A tryptophan projects from one helix of the target, a toxin from Maricaulaceae, offering a broad aromatic surface to a partner. The site continues across a second helix and onto the strand near the N-terminus. The binder is a 112-residue nanobody (VHH). All structures and binding effects described here are predicted by computation, and none is measured at the bench.

Target sequence: MAEFRLSPAAITDLEGIWHDTCSDWSEQQADAYIGQLFDAFAAMAEFPLAGKAADDIRLGYRRQRCGSHVIFYRPQDFGVEIVRILHGQMLAQLHL

Starting nanobody: EVQLVESGGGLVQAGGSLRLSCVASGITGERLGMAWYRQPPGNERDWVATIFSKHTSYADSVKGRFTVSRDNAKNTLYLQMNSLEPEDTATYYCWDFPSKIWGQGTLVTVSS

Folding the sequences together gives this model.
Amino acid sequence: MAEFRLSPAAITDLEGIWHDTCSDWSEQQADAYIGQLFDAFAAMAEFPLAGKAADDIRLGYRRQRCGSHVIFYRPQDFGVEIVRILHGQMLAQLHL
Amino acid sequence: EVQLVESGGGLVQAGGSLRLSCVASGITGERLGMAWYRQPPGNERDWVATIFSKHTSYADSVKGRFTVSRDNAKNTLYLQMNSLEPEDTATYYCWDFPSKIWGQGTLVTVSS
């Protein structure tokens, strides 16, 4: 009943996160951090309204922090769609 | 140029199993994100499973029955399908997120 689906943009975000974490730390730490993000996605699918509303960015969007990133998602009938995964510093420079 | 070729489809009775393969060629660098989709006859293409690095996610309709995996040495994505049911009948496609390329698909038909 509760699933999460990753948008193409979210997958691109994950690829950048993985490569950056590998470069700064290690492959093991990148895999662990991606795992932490996947755990957060599953939790969002279980409780779609637990994150903070992000209607100021886009109507119907919600957000939740995980590590150094903020996960932007939309509640859906199947669970949640993960729309973007942005570093906290990047949010000051971007609009969704 | 990246190319994806799916194989392993066929006719199987309900309750049976199949293993699909998707061989990728023309890849430069490590492939992290790939997925399986399926298109039932007369319907839209539906997401089945995603693998990113070693992490996986599944559509609720296939959880516990399907397993996605990857052999990086062979540039091959797999889908192990167990406890197949007639509603699993579809053309199965693999998808490579970085190149945004689909394979040509492999037909799976599950009979009662």

Numbering runs sequentially along each chain and follows no antibody scheme. Each trial mutates the parent, the best design so far, and is compared with it. Mutated residues always belong to the binder.

## Trial 1: position 32

L32->M changes a CDR1 leucine that rests against the target's E15, W18 and H19. The mutation is predicted to diminish binding sharply, and the variant cannot be placed reliably on the target. Methionine is also hydrophobic, but it is longer, unbranched and more flexible, so this spot probably depends on shape as well as on a nonpolar surface. The starting design remains the parent.

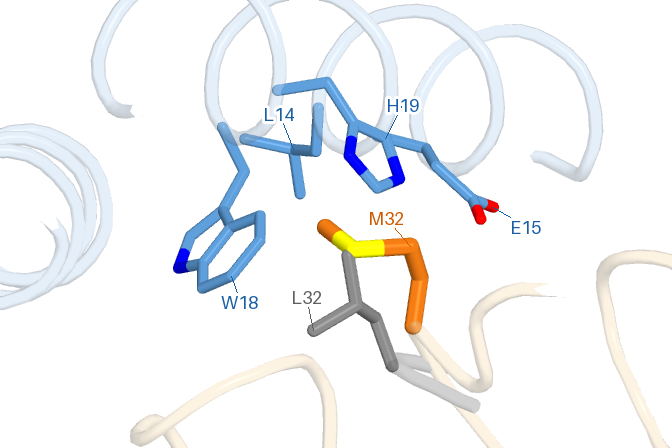
L32->M overlaid on the parent's pose beside target L14, E15, W18 and H19, with the old side chain gray, the new one orange and the target's residues blue. These views use one predicted model apiece and draw its polar contacts as dashes; the discussion ignores those that don't recur across predictions.

## Trial 2: positions 97 and 98

F97->Y + P98->K alters CDR3, where F97 lies against target I11 and P98 only grazes target E15. The pair is predicted to boost binding and is carried forward. Y97 keeps the contact with I11, while K98 stays at the fringe of E15. Lysine could offer a favorable charge there, but no salt bridge appears, and the contacts neither explain the gain nor assign it to one mutation.

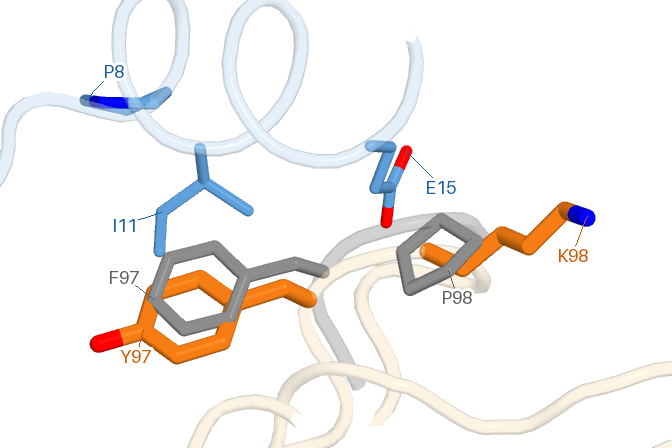
F97->Y + P98->K, shown with target P8, I11 and E15.

## Trial 3: positions 32 and 54

L32->F + K54->N replaces the leucine against target E15, W18 and H19, along with a CDR2 lysine that leans on target D31. Together they are predicted to be strongly deleterious, and the parent stays. F32 retains only E15, N54 hardly reaches D31, and the binder's E30 loses a contact with W18. The ring may fit poorly where leucine sat, although removing a positive charge beside D31 could also contribute.

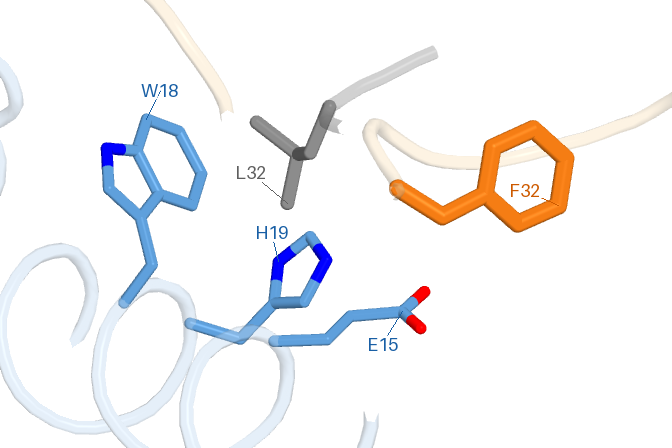
L32->F, shown with target E15, W18 and H19.

## Trial 4: positions 32 and 97

In L32->F + Y97->K, the leucine on target E15, W18 and H19 changes together with the tyrosine on target I11. This is predicted to diminish binding severely, with no dependable model of the complex, so neither mutation is kept. A poorly fitting ring at 32 and a charge beside hydrophobic I11 are both plausible causes, and the trial cannot separate them.

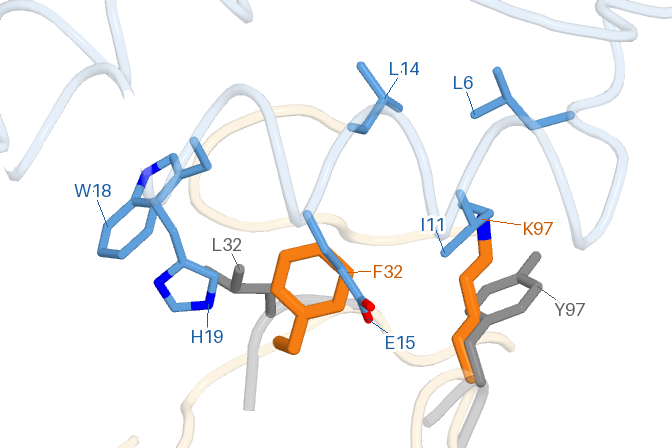
L32->F + Y97->K overlaid on the parent's pose, with target L6, I11, L14, E15, W18 and H19.

## Trial 5: position 55

H55->F changes a CDR2 histidine that hydrogen bonds to the backbone of target D31 and G35 and lies over I34, G35 and F38. The swap is predicted to be neutral and is not adopted. F55 covers the same stretch of helix without those hydrogen bonds, while the binder's S57 gains one to the backbone of target F4. The nonpolar contact and the new bond may offset what is lost.

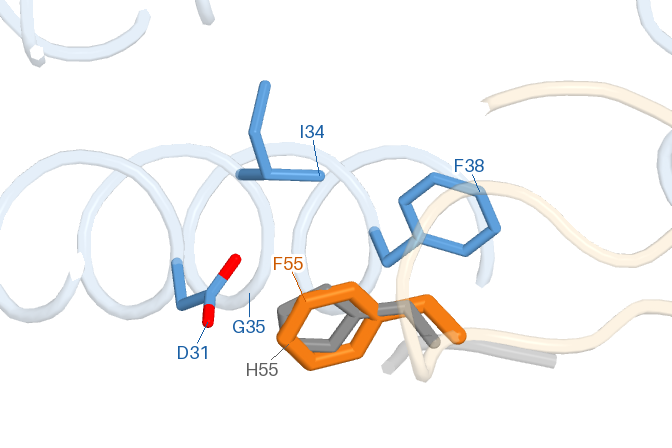
H55->F, shown with target D31, I34, G35 and F38.

## Trial 6: positions 28 and 97

T28->S + Y97->F shortens a CDR1 residue with no lasting target contact and restores phenylalanine in place of the tyrosine on target I11. Binding is predicted to be essentially unchanged, and the parent stands. S28 makes no regular contact either, and F97 still meets I11. The ring therefore seems to matter more than its hydroxyl, which hints at a role for K98 in trial 2 without proving it.

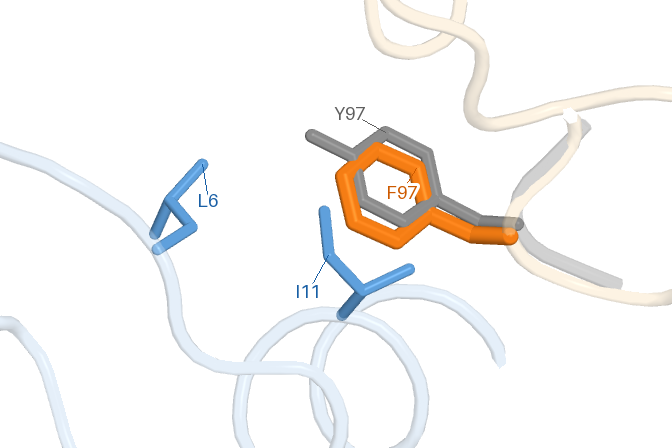
Y97->F, shown with target L6 and I11.

## Trial 7: position 57

S57->N lengthens a CDR2 serine that sits against F4 on the target's strand. The mutation is predicted to be beneficial, and the variant becomes the parent. N57 preserves that contact and adds a hydrogen bond to the F4 backbone. The amide probably reaches the strand more readily than serine's short hydroxyl, pairing with an exposed main-chain group without bringing in a charge.

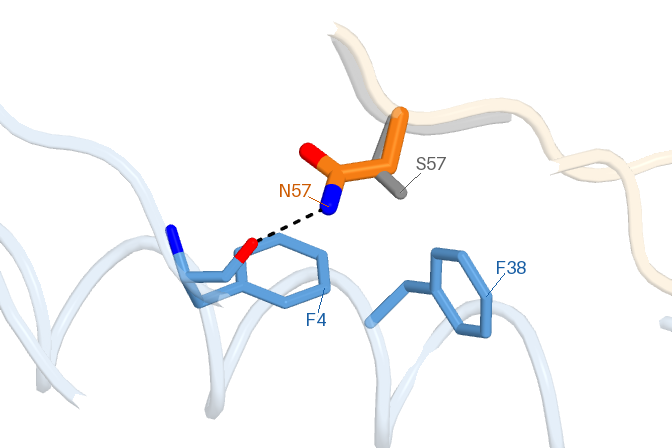
S57->N, shown with target F4 and F38.

## Trial 8: positions 34 and 55

M34->Q + H55->F combines a CDR1 methionine that has no regular target contact with the histidine bonded to the backbone of target D31 and G35. The combination is predicted to diminish binding and is dropped. Q34 stays off the target, and F55 again covers the helix without hydrogen bonding. H55->F alone was predicted to be neutral in an earlier parent, so the cost may come from Q34, from the pairing, or from N57 already supplying the bond to F4 that accompanied F55 before.

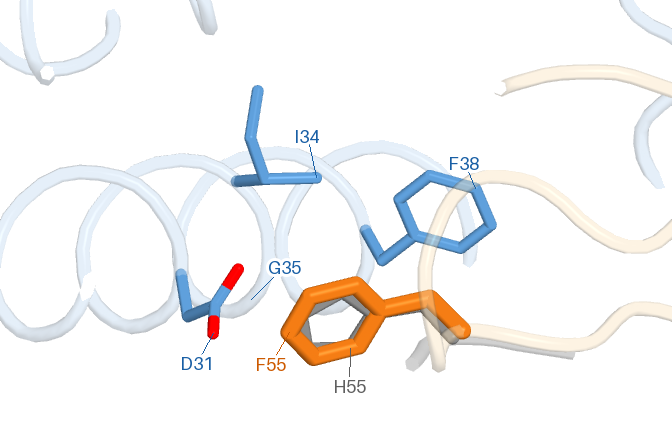
H55->F, shown with target D31, I34, G35 and F38.

## Trial 9: position 31

R31->Q removes the charge from a CDR1 arginine that has no persistent contact with the target. The effect on binding is predicted to be neutral, leaving the parent in place. Q31 is equally uninvolved, which likely explains why the exchange matters so little.

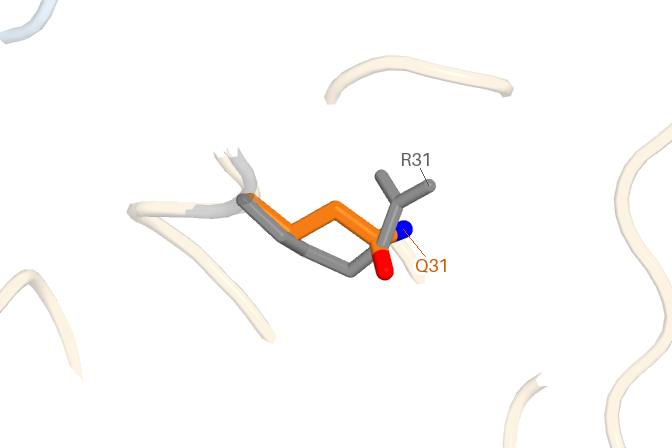
R31->Q, with no target residue near enough to be drawn.

## Trial 10: positions 53 and 56

S53->G + T56->V affects a CDR2 serine hydrogen bonded to target D31 and a threonine that just brushes target F38. The pair is predicted to leave binding about where it was and is not retained. G53 gives up the hydrogen bond, and V56 remains marginal to F38. That bond appears dispensable, perhaps because water can replace it, though compensation by valine cannot be excluded.

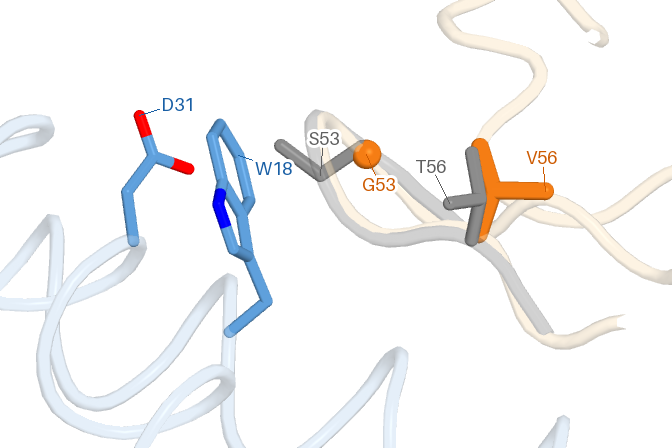
S53->G + T56->V, shown with target W18 and D31.

## Trial 11: positions 30 and 33

E30->I + G33->A changes CDR1, where E30 touches target W18 while lying near the like charge of target E27, and G33 has no settled contact. The mutations are predicted to boost binding, and both enter the parent. I30 rests on W18 without the charge clash, and A33 reaches target I11, which the binder's F52 no longer touches. The binder's K63 also regains a hydrogen bond to the backbone of target A2. Relief of repulsion and better nonpolar contact could each help, but their shares are unknown.

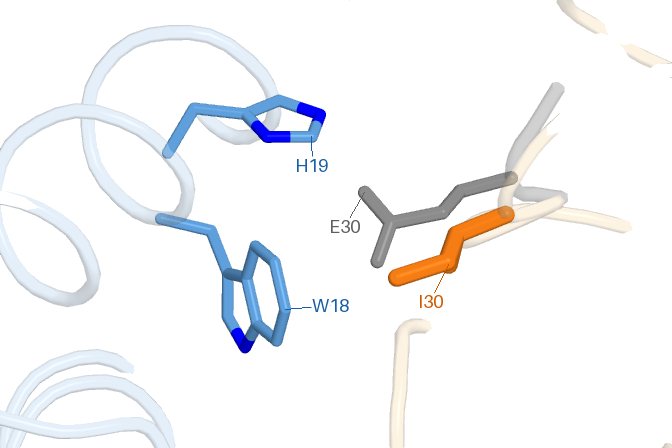
E30->I, shown with target W18 and H19.

## Trial 12: positions 32 and 53

L32->V + S53->D shortens the leucine on target E15, W18 and H19 and puts an acid in place of the serine bonded to target D31. This pair is predicted to be deleterious and is set aside. V32 only skims W18, while D53 contacts and hydrogen bonds to W18 but sits close to the negative D31. Elsewhere, binder K54 gains a salt bridge with D31 and binder D60 meets target E3, but I30 leaves W18 and H55 loses its packing against target G35. Lost packing and charge repulsion seem to outweigh the new contacts.

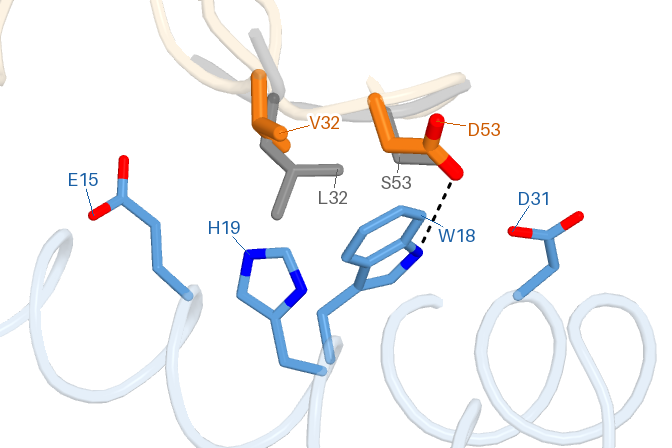
L32->V + S53->D, shown with target E15, W18, H19 and D31.

## Trial 13: position 50

T50->W puts the largest side chain in place of a CDR2 threonine that lightly touches target I11. It is predicted to be highly deleterious, yielding no trustworthy binding pose, and the parent is kept. The likely reason is crowding: a light contact does not mean there is room for an indole ring.

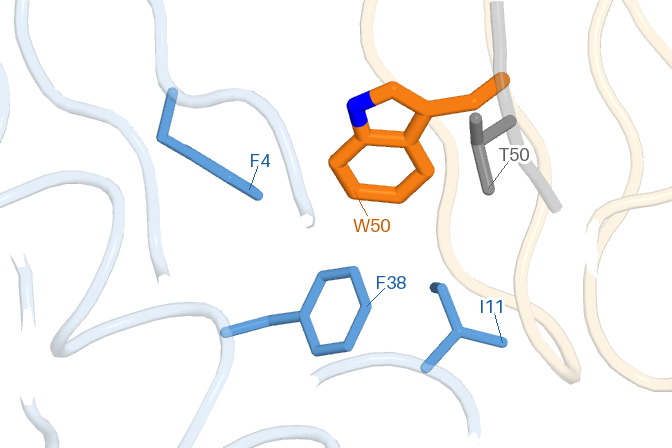
T50->W, shown with target F4, I11 and F38.

## Trial 14: positions 56 and 57

T56->Q + N57->K replaces the threonine at the edge of target F38 and the asparagine that touches target F4 and bonds to its backbone. The pair is predicted to diminish binding greatly and is discarded. The complex is too uncertain to read contacts from. A long, charged lysine probably cannot take over asparagine's close fit to the strand, but Q56 may share responsibility.

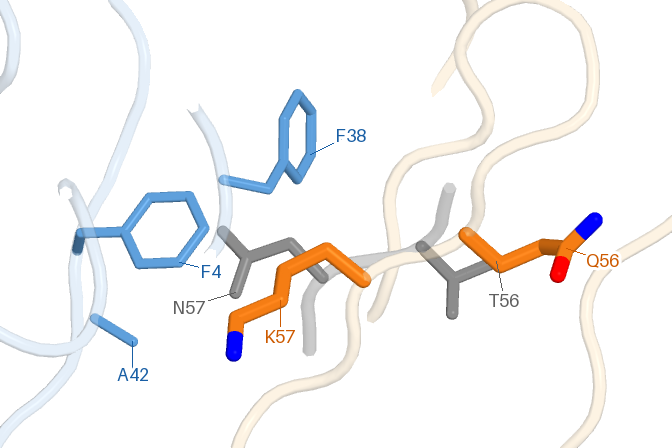
T56->Q + N57->K, shown with target F4, F38 and A42.

## Trial 15: position 59

A59->L enlarges an alanine that has only a glancing contact with target E3. The change is predicted to be neutral, so A59 stays. L59 skims E3 and R5 without settling against either, and these charged residues probably offer leucine little hydrophobic surface to bury.

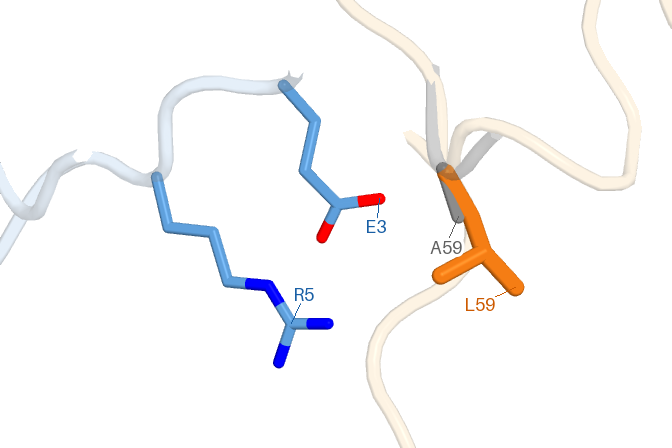
A59->L, shown with target E3 and R5.

## Trial 16: positions 34 and 99

M34->Q + S99->A changes residues in CDR1 and CDR3 that have no sustained target contact. Binding is predicted to hold roughly level, and the parent is unchanged. Neither new side chain engages the target, although binder K63 loses its bond to the backbone of target A2. Q34 seems tolerated here, which argues against blaming it alone for trial 8.

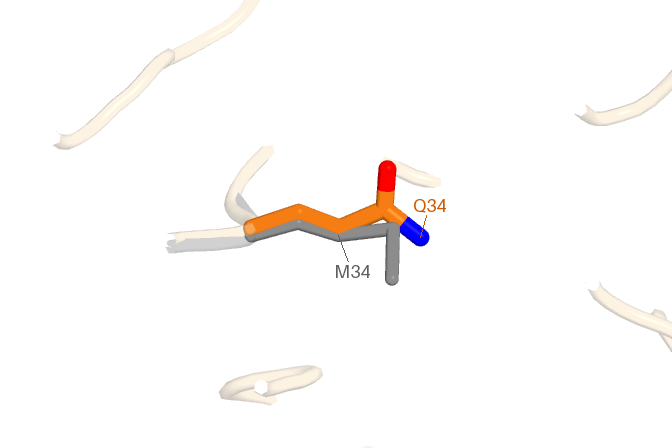
M34->Q, with no target residue within drawing range.

## Trial 17: positions 54 and 57

K54->R + N57->D swaps a lysine now only just reaching target D31 and the asparagine bonded to the backbone of target F4. The result is predicted to be severely deleterious, with no credible pose, and is not carried forward. Aspartate resembles asparagine in size but is charged and cannot donate a side-chain hydrogen bond, which could break the link to the strand. An effect of the bulkier R54 remains possible.

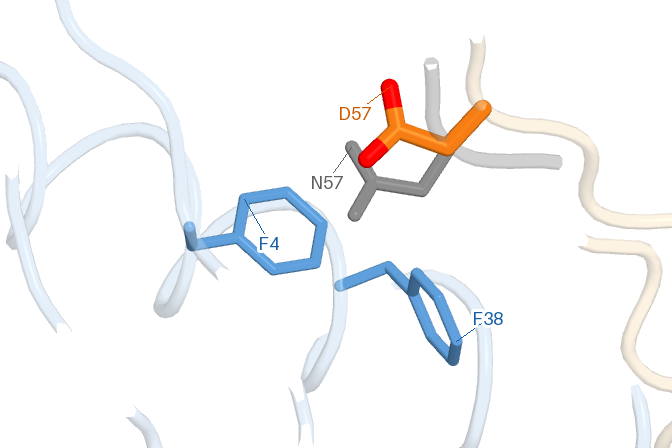
N57->D, shown with target F4 and F38.

## Trial 18: position 97

Y97->L exchanges the aromatic ring on target I11 for an aliphatic side chain. The mutation is predicted to diminish binding, so Y97 is retained. L97 still contacts I11, while the distant bond from binder K63 to target A2 disappears. That bond was also lost in trial 16 with little effect, so the likelier explanation is that a broad ring covers I11 better than leucine does.

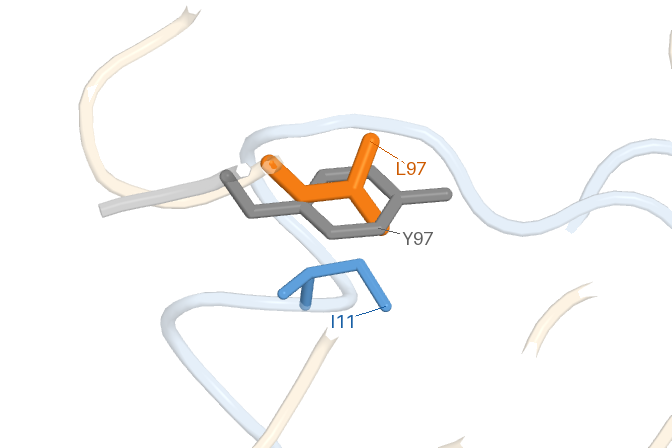
Y97->L, shown with target I11.

## The resulting design

The best design is the parent established in trial 11, carrying E30->I + G33->A + S57->N + F97->Y + P98->K. It is predicted to bind far better than the starting nanobody, and its interface is modelled with confidence.

Final sequence: EVQLVESGGGLVQAGGSLRLSCVASGITGIRLAMAWYRQPPGNERDWVATIFSKHTNYADSVKGRFTVSRDNAKNTLYLQMNSLEPEDTATYYCWDYKSKIWGQGTLVTVSS

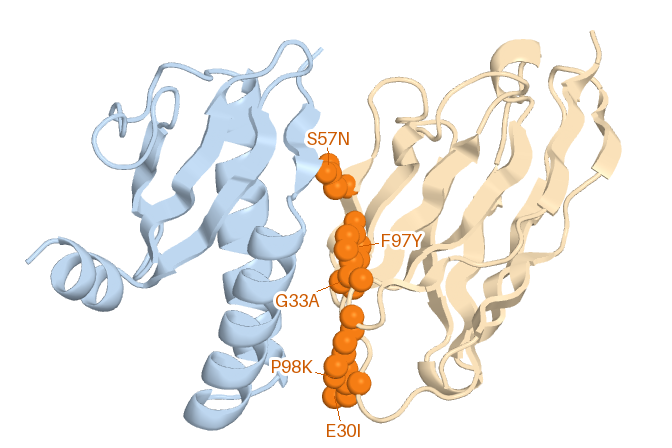
The whole final complex, with the target pale blue, the binder pale orange and the side chains that differ from the start as orange spheres.

## What this target wants

The predictions favor close nonpolar contact along the helix bearing target I11 and W18. Leucine at binder position 32 is preferred, since every variant replacing it fares worse, although only methionine is tested alone. I30 on W18 and A33 on I11 are favored as a pair, and position 97 is best served by tyrosine or phenylalanine. Binder F52, never mutated, spans both helices by contacting target L14, E15, W18, I34 and F38.

Beyond that patch, the models favor neutral side chains that pair with the target's backbone: N57 at F4 and, less decisively, H55 at D31 and G35. The framework completes the modelled interface, with W47 on target E3 and R5, and D60 and K63 along the N-terminus. Binder positions 28, 31, 59 and 99 appear tolerant of the substitutions tried.

The predictions argue against tryptophan at 50, against leucine at 97 and against a change of shape at 32. With less certainty, because these come from paired mutations, they also disfavor a charge at 57 or 97 and acidic side chains near target E27 or D31.